# Substitutions in a minibinder against a Kitasatospora polynucleotide kinase

The binder covers a surface of Kitasatospora polynucleotide kinase formed by helices near both ends of the target chain and by neighbouring loops. This surface mixes nonpolar side chains, exposed backbone and arginines.

Target sequence: MNTLLDRAVALAGADSPSARTICVDFDGVIHPEGPWNGGRLRRGPLPGAVQRLRALLDGGWCLAVVTARHSDFHEDVAIWLGEHLQRKVIVLRGAETAYWLEPGVVLVTNVKVGALVYLDDKAEEFTSWATALAGLPDSPDDLLRTGSPHGRLAAWRQRLAVRLRSPRFSRRR

Starting binder, 76 residues: EIDEVDDELMELLIMFAEDNYLYEFGAVAKNMTKKAQHEVFRYLYEEEPENRDKVVDFLRSIGDYKYLNSLMEGVQ

A model of the two together, with the target as the first chain:
């Protein structure tokens, strides 16, 4: 490790609690994007979402779903997700949780939690479930067993590379 | 120990704070000199207002109340 960045990434990756968590946006990723209809959840999940997310949950991944919907609708989102994923779903808001580490139980929240991968249209471009998260093993234990710290570190480096190209970074210079 | 902060390291730490990587943030910060830590915390507190609560929580966790009070007074 030769740079300040390389040293920091190595320190951050050691035994990270976020290594078992996937953080996913609700609208536009799991549920179809569209004009506001009063918060009603009449449409089904985007193609492939349920199949992939259930496989990951079965494998022991911790799933957090982040929604920008008003708090009045968070429980409706949770009920909808529970019905489609066939999982217990819990709603937590604000700074009540920095991590979601309960396998097989889905979190609905209004803020990001620490996660290995974020699936949204800004940090990790979502196009379809045909390719989304395809590189993840079905179990987070398989990622750890392969001994590939590069998988976890690569996700952070990719996200960092996007940020370093952003107008925000240029403004700070 | 990490004794300086360049732009890339600062951006990594900002990313960790924004995305709630609190363990990861702490793991890096604990391996920095106090001077480097304070440079990061001052930047986050002053220039990244959405991260203030996380800076406050971290400084409390390590007991650095003197610097925490200095940051809060200086921004008000």
């Amino acid at each position: 490790m030769n740079t300040l960045l390389d040293r920091a990434v190595a320190l951050a990756g050691a035994d990270s609690p976020s290594a078992r968590t996937i953080c996913v946006d609700f609208d536009g990723v799991i549920h179809p994007e569209g004009p506001w209809n009063g918060g009603r959840l009449r449409r089904g999940p985007l193609p492939g979402a349920v199949q992939r997310l259930r496989a990951l949950l079965d494998g022991g991944w911790c799933l957090a779903v982040v929604t920008a919907r008003h708090s009045d609708f968070h429980e409706d989102v949770a009920i909808w997700l529970g019905e489609h994923l066939q999982r217990k779903v819990i709603v937590l808001r604000g700074a009540e949780t920095a991590y979601w580490l309960e396998p097989g139980v889905v979190l609905v929240t209004n803020v990001k939690v620490g996660a290995l991968v974020y699936l949204d249209d800004k940090a990790e471009e979502f196009t379809s479930w045909a390719t989304a998260l395809a590189g993840l093993p079905d179990s987070p234990d398989d990622l750890l067993r392969t001994g590939s710290p590069h998988g976890r570190l690569a996700a952070w480096r990719q996200r960092l590379a996007v940020r370093l190209r952003s107008p925000r970074f240029s403004r700070r210079r | 120990e990490i004794d300086e902060v360049d732009d890339e390291l600062m951006e990594l730490l900002i990313m960790f704070a924004e995305d709630n990587y609190l363990y990861e943030f702490g793991a890096v910060a604990k391996n920095m000199t106090k001077k480097a830590q304070h440079e990061v915390f001052r930047y986050l507190y002053e220039e990244e207002p959405e991260n203030r609560d996380k800076v406050v929580d971290f400084l409390r966790s390590i007991g650095d109340y003197k610097y925490l009070n200095s940051l809060m007074e200086g921004v008000q």

All structures here are predicted, and every verdict on binding is computed from them rather than measured. Substitutions always refer to the binder, and each step is compared with the best design so far.

## Met10Glu and Met15Glu

In the binder's first helix, Met10 touches target Arg172, while Met15 lies against target Trp156, Arg159, Leu160 and Arg163. Is the variant with two glutamates worse at binding?

Yes, it is predicted to be far worse, with no reliable placement on the target. Despite the nearby arginines, a charge probably suits the nonpolar surroundings of position 15 poorly.

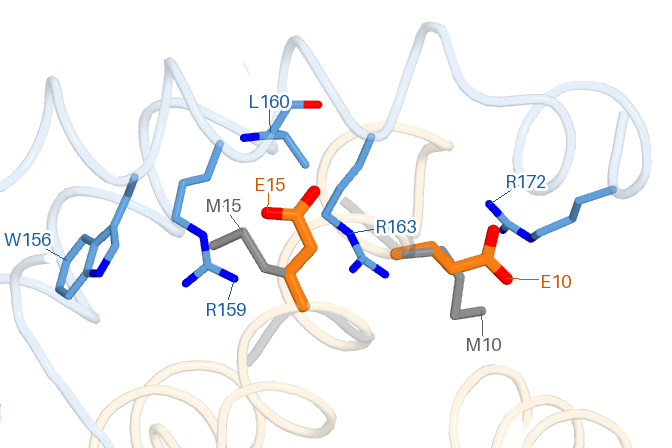
Met15Glu and Met10Glu on the earlier pose, with old side chains gray, new ones orange, and target Trp156, Arg159, Leu160, Arg163 and Arg172 blue. The close-ups each come from a single predicted structure, whose polar contacts are dashed; the text goes by what most predictions agree on, which may be fewer bonds.

## Asp7Glu and Phe16Val

In the same helix, Asp7 touches target Phe169 and forms a salt bridge and hydrogen bond with target Arg172. Phe16 rests on target Ala12 and Trp156. Is there any benefit from these substitutions?

None: they are a large predicted liability, leaving the complex uncertain. Valine may be too short to replace the ring, though Glu7 could also contribute.

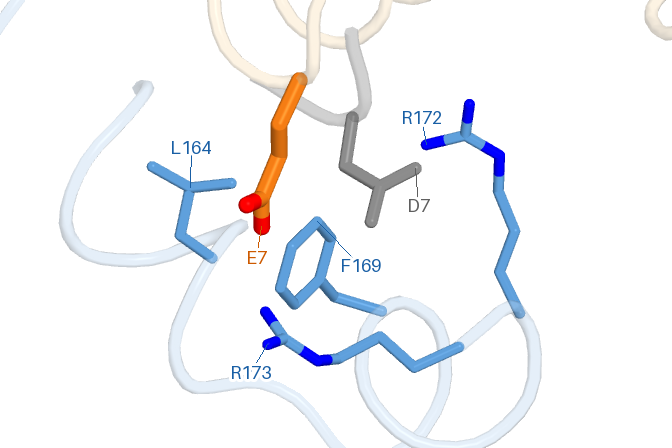
Asp7Glu on the earlier pose, with target Phe169, Arg172 and Arg173.

## Tyr21Trp and Asp57Ala

Loop residue Tyr21 sits among target Ser18, Gly114, Ala115, Tyr118 and Trp156, hydrogen bonding to Trp156 and the Ala115 backbone. Asp57, in helix four, has no consistent partner. Does this pair leave binding unchanged?

No, predicted binding rises greatly, and both substitutions are kept. Trp21 retains the backbone bond and reaches target Ala19, while giving up the Tyr118 contact and the bond to Trp156. Ala57 grazes target Ala98 and Tyr99. The larger ring plausibly fills the site better, but its effect is not isolated.

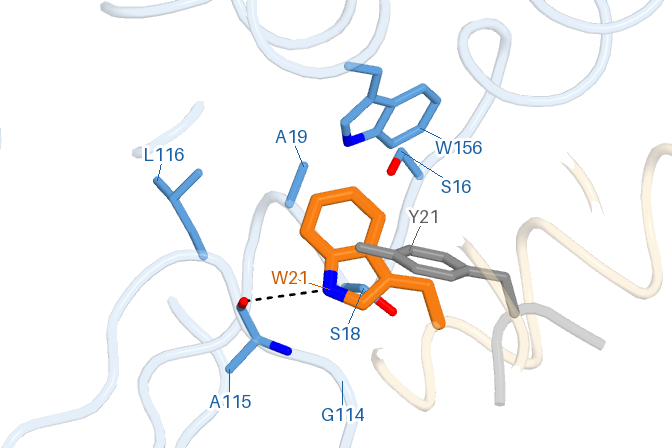
Tyr21Trp among target Ser18, Ala19, Gly114, Ala115 and Trp156.

## Glu1Asp, Glu4Tyr, Asp6Glu and Asp7Glu

At the binder's N-terminus, Glu1 makes a backbone hydrogen bond with target Arg7, Glu4 and Asp6 touch target Leu4, and Asp7 meets target Phe169. How should this variant rank?

It falls far below the best design so far, now the Trp21 design, in predicted binding. No dependable pose emerges, and the contacts do not single out a cause.

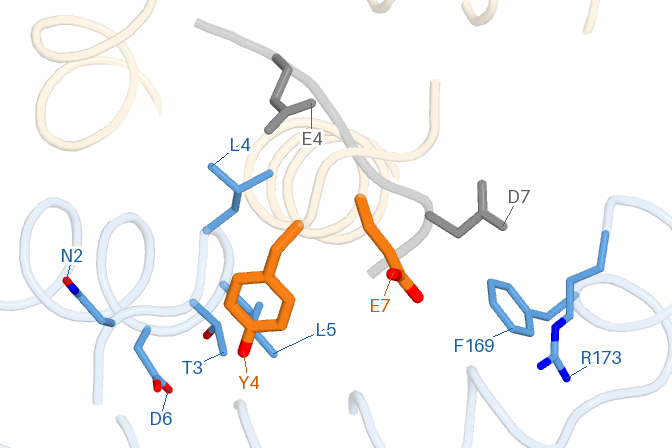
Asp7Glu and Glu4Tyr on the earlier pose, with target Leu4, Leu5 and Phe169.

## Val5Asn and Asp19Glu

Val5, in the opening loop, brushes target Leu4. Asp19, ending helix one, forms a salt bridge with target Arg159. Should we expect these substitutions to improve the binder?

No, expect a steep decline. Glu19 keeps the bridge and Asn5 grazes target Asn2 and Leu5, but binder residues 1, 2 and 4 lose contacts with target Arg7 and Leu4. A displaced N-terminus may be responsible.

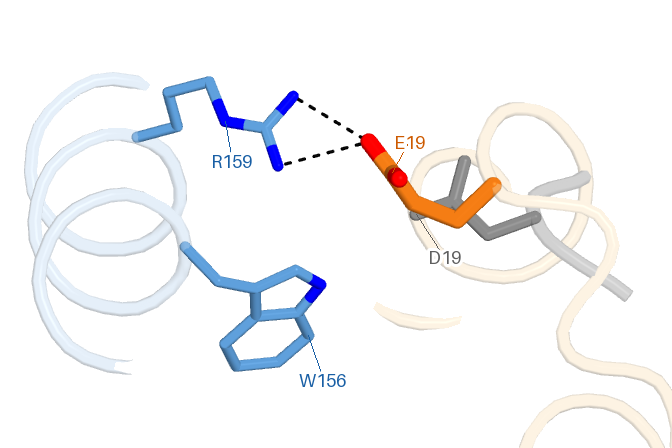
Asp19Glu beside target Trp156 and Arg159.

## Asp19Gln and Asn20Asp

Beside the Asp19 bridge to target Arg159, loop residue Asn20 touches target Val113 and hydrogen bonds to the backbone of target Lys112 and Gly114. Is binding preserved, improved or reduced?

It is sharply reduced in the prediction. Neutral Gln19 has no lasting partner, and Asp20 only skims target Ala98. Aspartate lacks asparagine's side-chain hydrogen-bond donor, so two polar anchors probably fail together.

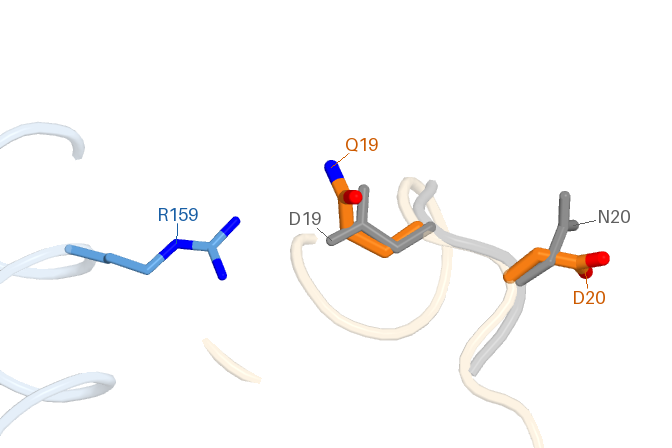
Asn20Asp and Asp19Gln near target Arg159, with the old binder laid onto the new pose.

## Phe16Glu and Val28Arg

Phe16 covers target Ala12 and Trp156, and Val28, in helix two, contacts target Ala8. Does this variant bind worse?

Yes, far worse by prediction, with no credible docked arrangement. Both substitutions put charge against nonpolar surface, where shedding water is likely to be costly.

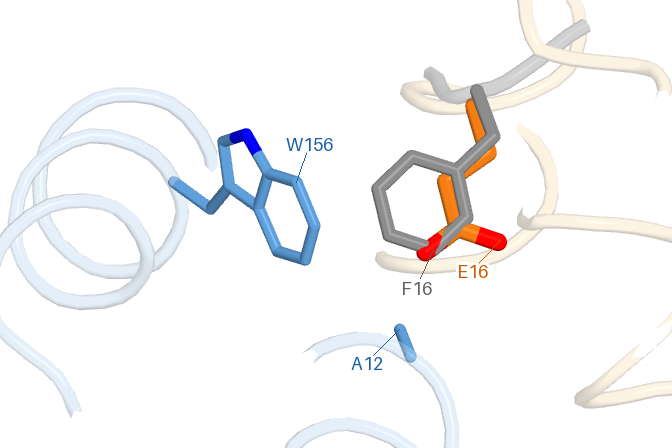
Phe16Glu on the earlier pose, with target Ala12 and Trp156.

## Val5His and Asn20Asp

Val5 lies lightly against target Leu4, while Asn20 holds the target's Lys112 to Gly114 loop. Does this pair bring any benefit?

No, it is a severe computed liability, and the binder's position becomes uncertain. This second setback with Asp20 suggests the amide matters, although His5 may share the blame.

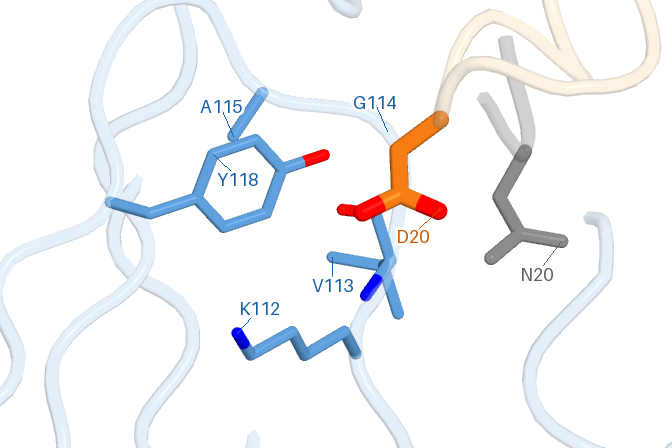
Asn20Asp on the earlier pose, with target Lys112, Val113 and Gly114.

## Trp21Glu and Lys66Glu

Trp21 nestles among target Ser18, Ala19, Gly114, Ala115 and Trp156. Lys66, in helix five, makes no regular contact. Is binding unchanged with glutamate at both?

No, modelled binding drops heavily. Glu66 stays out of the interface. Glu21 hydrogen bonds to target Tyr118 and Trp156 and bridges to Arg159, but of the ring's packing partners keeps only Gly114. New polar bonds apparently cannot replace the ring's fit.

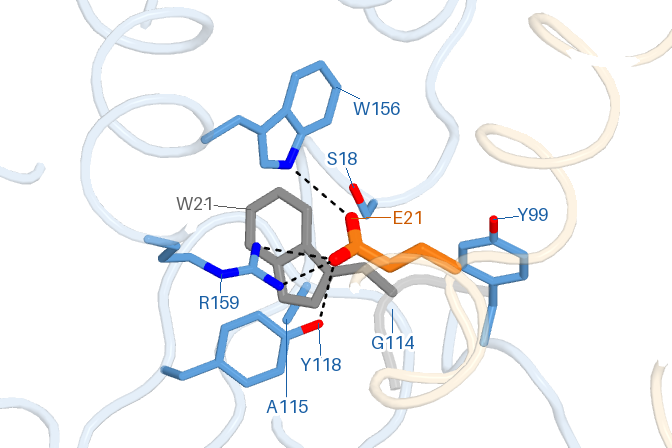
Trp21Glu with target Gly114, Tyr118, Trp156 and Arg159.

## Met15Ile, Trp21Gln, Tyr43Asp and Pro49Lys

Met15 and Trp21 both contact target Trp156. Tyr43, in helix three, touches and hydrogen bonds to target Arg172, while loop residue Pro49 has no stable partner. Where does this variant rank?

Its predicted rank is far below the best design so far, without a trustworthy pose. Losing the Trp21 ring is a plausible cause, but four simultaneous changes prevent attribution.

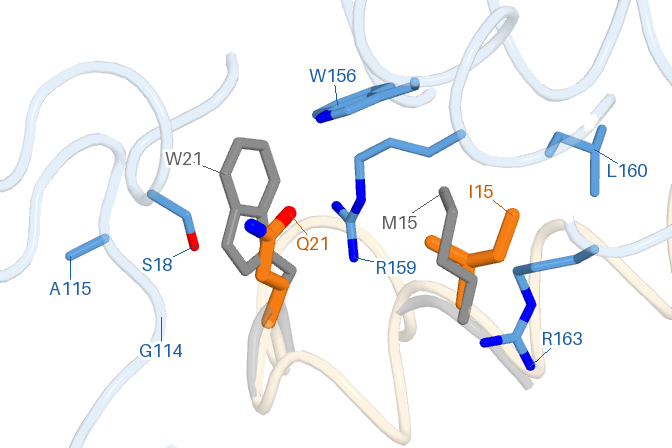
Trp21Gln and Met15Ile on the earlier pose, with target Ala115, Trp156, Arg159 and Arg163.

## Glu4Asp, Asp7Glu, Leu12Ile and Val28Gly

Glu4 touches target Leu4, and Asp7 target Phe169. Leu12, in helix one, meets target Leu5 and Ala8, sharing the latter with Val28. If we introduce these four, should the binder improve?

No, a large decline is expected, and no convincing complex forms. Isoleucine's different branching and glycine's missing side chain may loosen the fit around target Ala8.

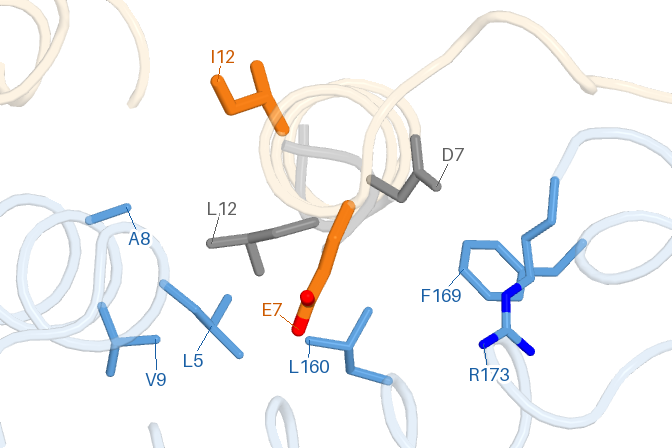
Leu12Ile and Asp7Glu on the earlier pose, with target Leu5, Ala8 and Phe169.

## Glu1Trp and Met15Ile

Glu1 has its backbone bond with target Arg7, and Met15 rests on target Trp156, Arg159 and Arg163. Is binding preserved, improved or reduced?

Predicted binding is reduced. Trp1 keeps the bond, and Ile15 keeps those partners and adds target Leu160. Nearby, binder Asp7 and Glu11 change partners. These contacts offer no clear explanation, though branched isoleucine may sit less comfortably in the helix.

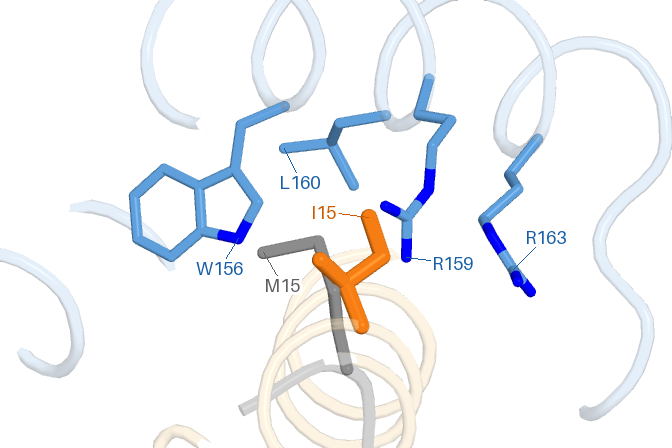
Met15Ile against target Trp156, Arg159, Leu160 and Arg163.

## Glu1Met, Gly26Ala, Phe41Ala and Asn69Asp

Only Glu1 has a steady partner, target Arg7. Gly26, Phe41 and Asn69 sit in helices two, three and five. Is this variant worse at binding?

No, it is predicted to be better, and all four substitutions carry forward. Met1 only brushes target Arg7, Ala26 grazes target Tyr99, and the other two remain out of contact. The contacts do not explain the gain, though alanine in place of glycine may steady helix two.

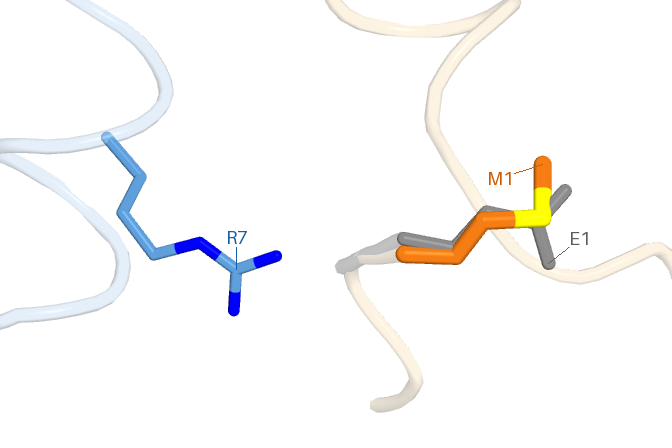
Glu1Met beside target Arg7.

## Ile2Leu, Glu8Arg, Ala27Val and Phe58Val

Glu8, in helix one, lies against target Leu5 and Leu164. The others make glancing contacts: Ile2 with target Leu4, Arg7 and Leu11, Ala27 with target Leu11 and Ala12, and Phe58 with target Tyr99. Is there any benefit here?

None: predicted binding is far below that of the new best design. Arg8 keeps its partners, Leu2 and Val27 make firmer contacts, and Val58 skims target Ala98. However, binder Trp21 and Tyr23 lose bonds to the target backbone, and binder Leu22 leaves target Tyr99. Shrinking Phe58 may remove support for this segment.

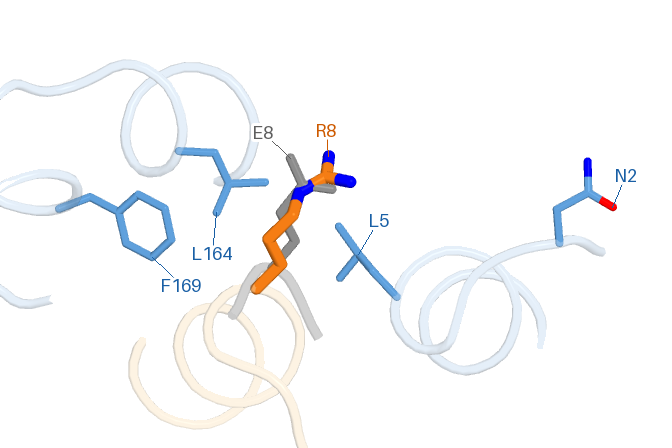
Glu8Arg with target Leu5 and Leu164.

## Met10Leu, Asp19Asn, Trp21His and Lys66Glu

Met10 now grazes target Arg173, Asp19 pairs with target Arg159, Trp21 lies between target Ala115 and Trp156, and Lys66 has no steady partner. Do these substitutions leave binding unchanged?

No, computed binding falls greatly, with no reliable pose. Removing the charge at 19 and shrinking the ring at 21 probably weakens neighbouring anchors.

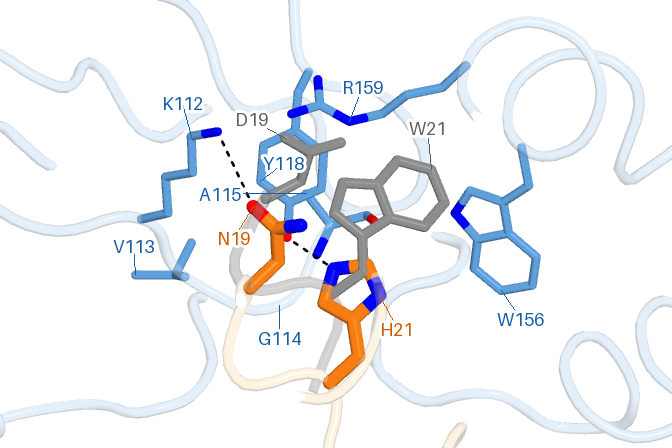
Trp21His and Asp19Asn on the earlier pose, with target Ala115, Trp156 and Arg159.

## Asp6Glu and Glu8Leu

Asp6 touches target Leu4, and Glu8 touches target Leu5 and Leu164. How should this variant be ranked?

It is predicted to fall far below the best design so far, and its placement is uncertain. Leucine looks suited to these neighbours, so the contacts leave the result unexplained. The longer Glu6 might disturb the start of helix one.

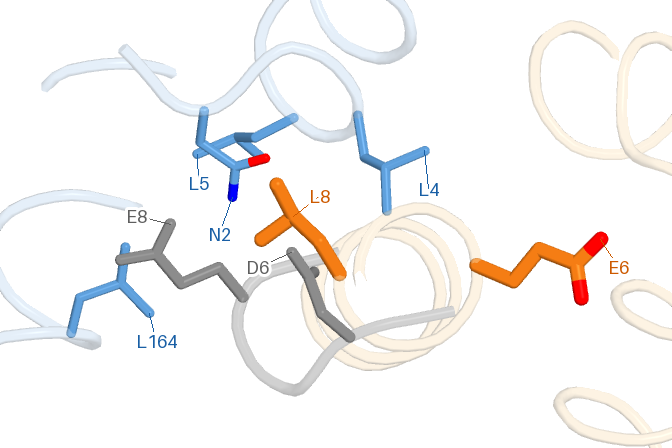
Glu8Leu and Asp6Glu on the earlier pose, with target Leu4, Leu5 and Leu164.

## What this target wants from a binder

The best design overall combines Tyr21Trp and Asp57Ala with Glu1Met, Gly26Ala, Phe41Ala and Asn69Asp. It is predicted to bind far better than the start, through a confidently modelled interface.

Final binder: MIDEVDDELMELLIMFAEDNWLYEFAAVAKNMTKKAQHEVARYLYEEEPENRDKVVAFLRSIGDYKYLDSLMEGVQ

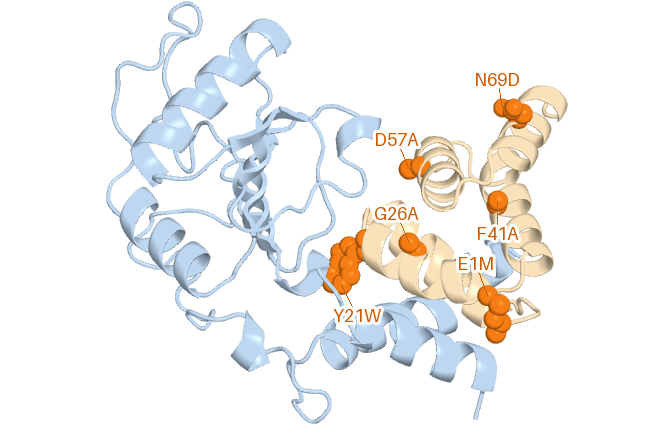
The final complex, with the target pale blue, the binder pale orange and side chains that differ from the start as orange spheres.

No substitution is tested alone, so advice on individual positions is inferred. The predictions favor nonpolar binder side chains at Leu12, Met15, Phe16 and Val28, covering target Leu5, Ala8, Ala12, Trp156 and Leu160. They favor a large aromatic at 21, with tryptophan the best tried, an amide at Asn20 for the target backbone, and a short acid at Asp19 for target Arg159.

Other contacts come from positions never varied. Binder Glu11 and Glu18 pair with target Arg163, Leu22 and Tyr23 engage the loop around target Tyr99, and Glu24 hydrogen bonds to target Ser16 and Ser18.

The predictions argue against charging or shrinking the nonpolar anchors, neutralizing Asp19 or making Asn20 acidic. They also favor leaving binder residues 4 to 8 alone, since every variant altering that stretch fares far worse, even when the substitutions look conservative.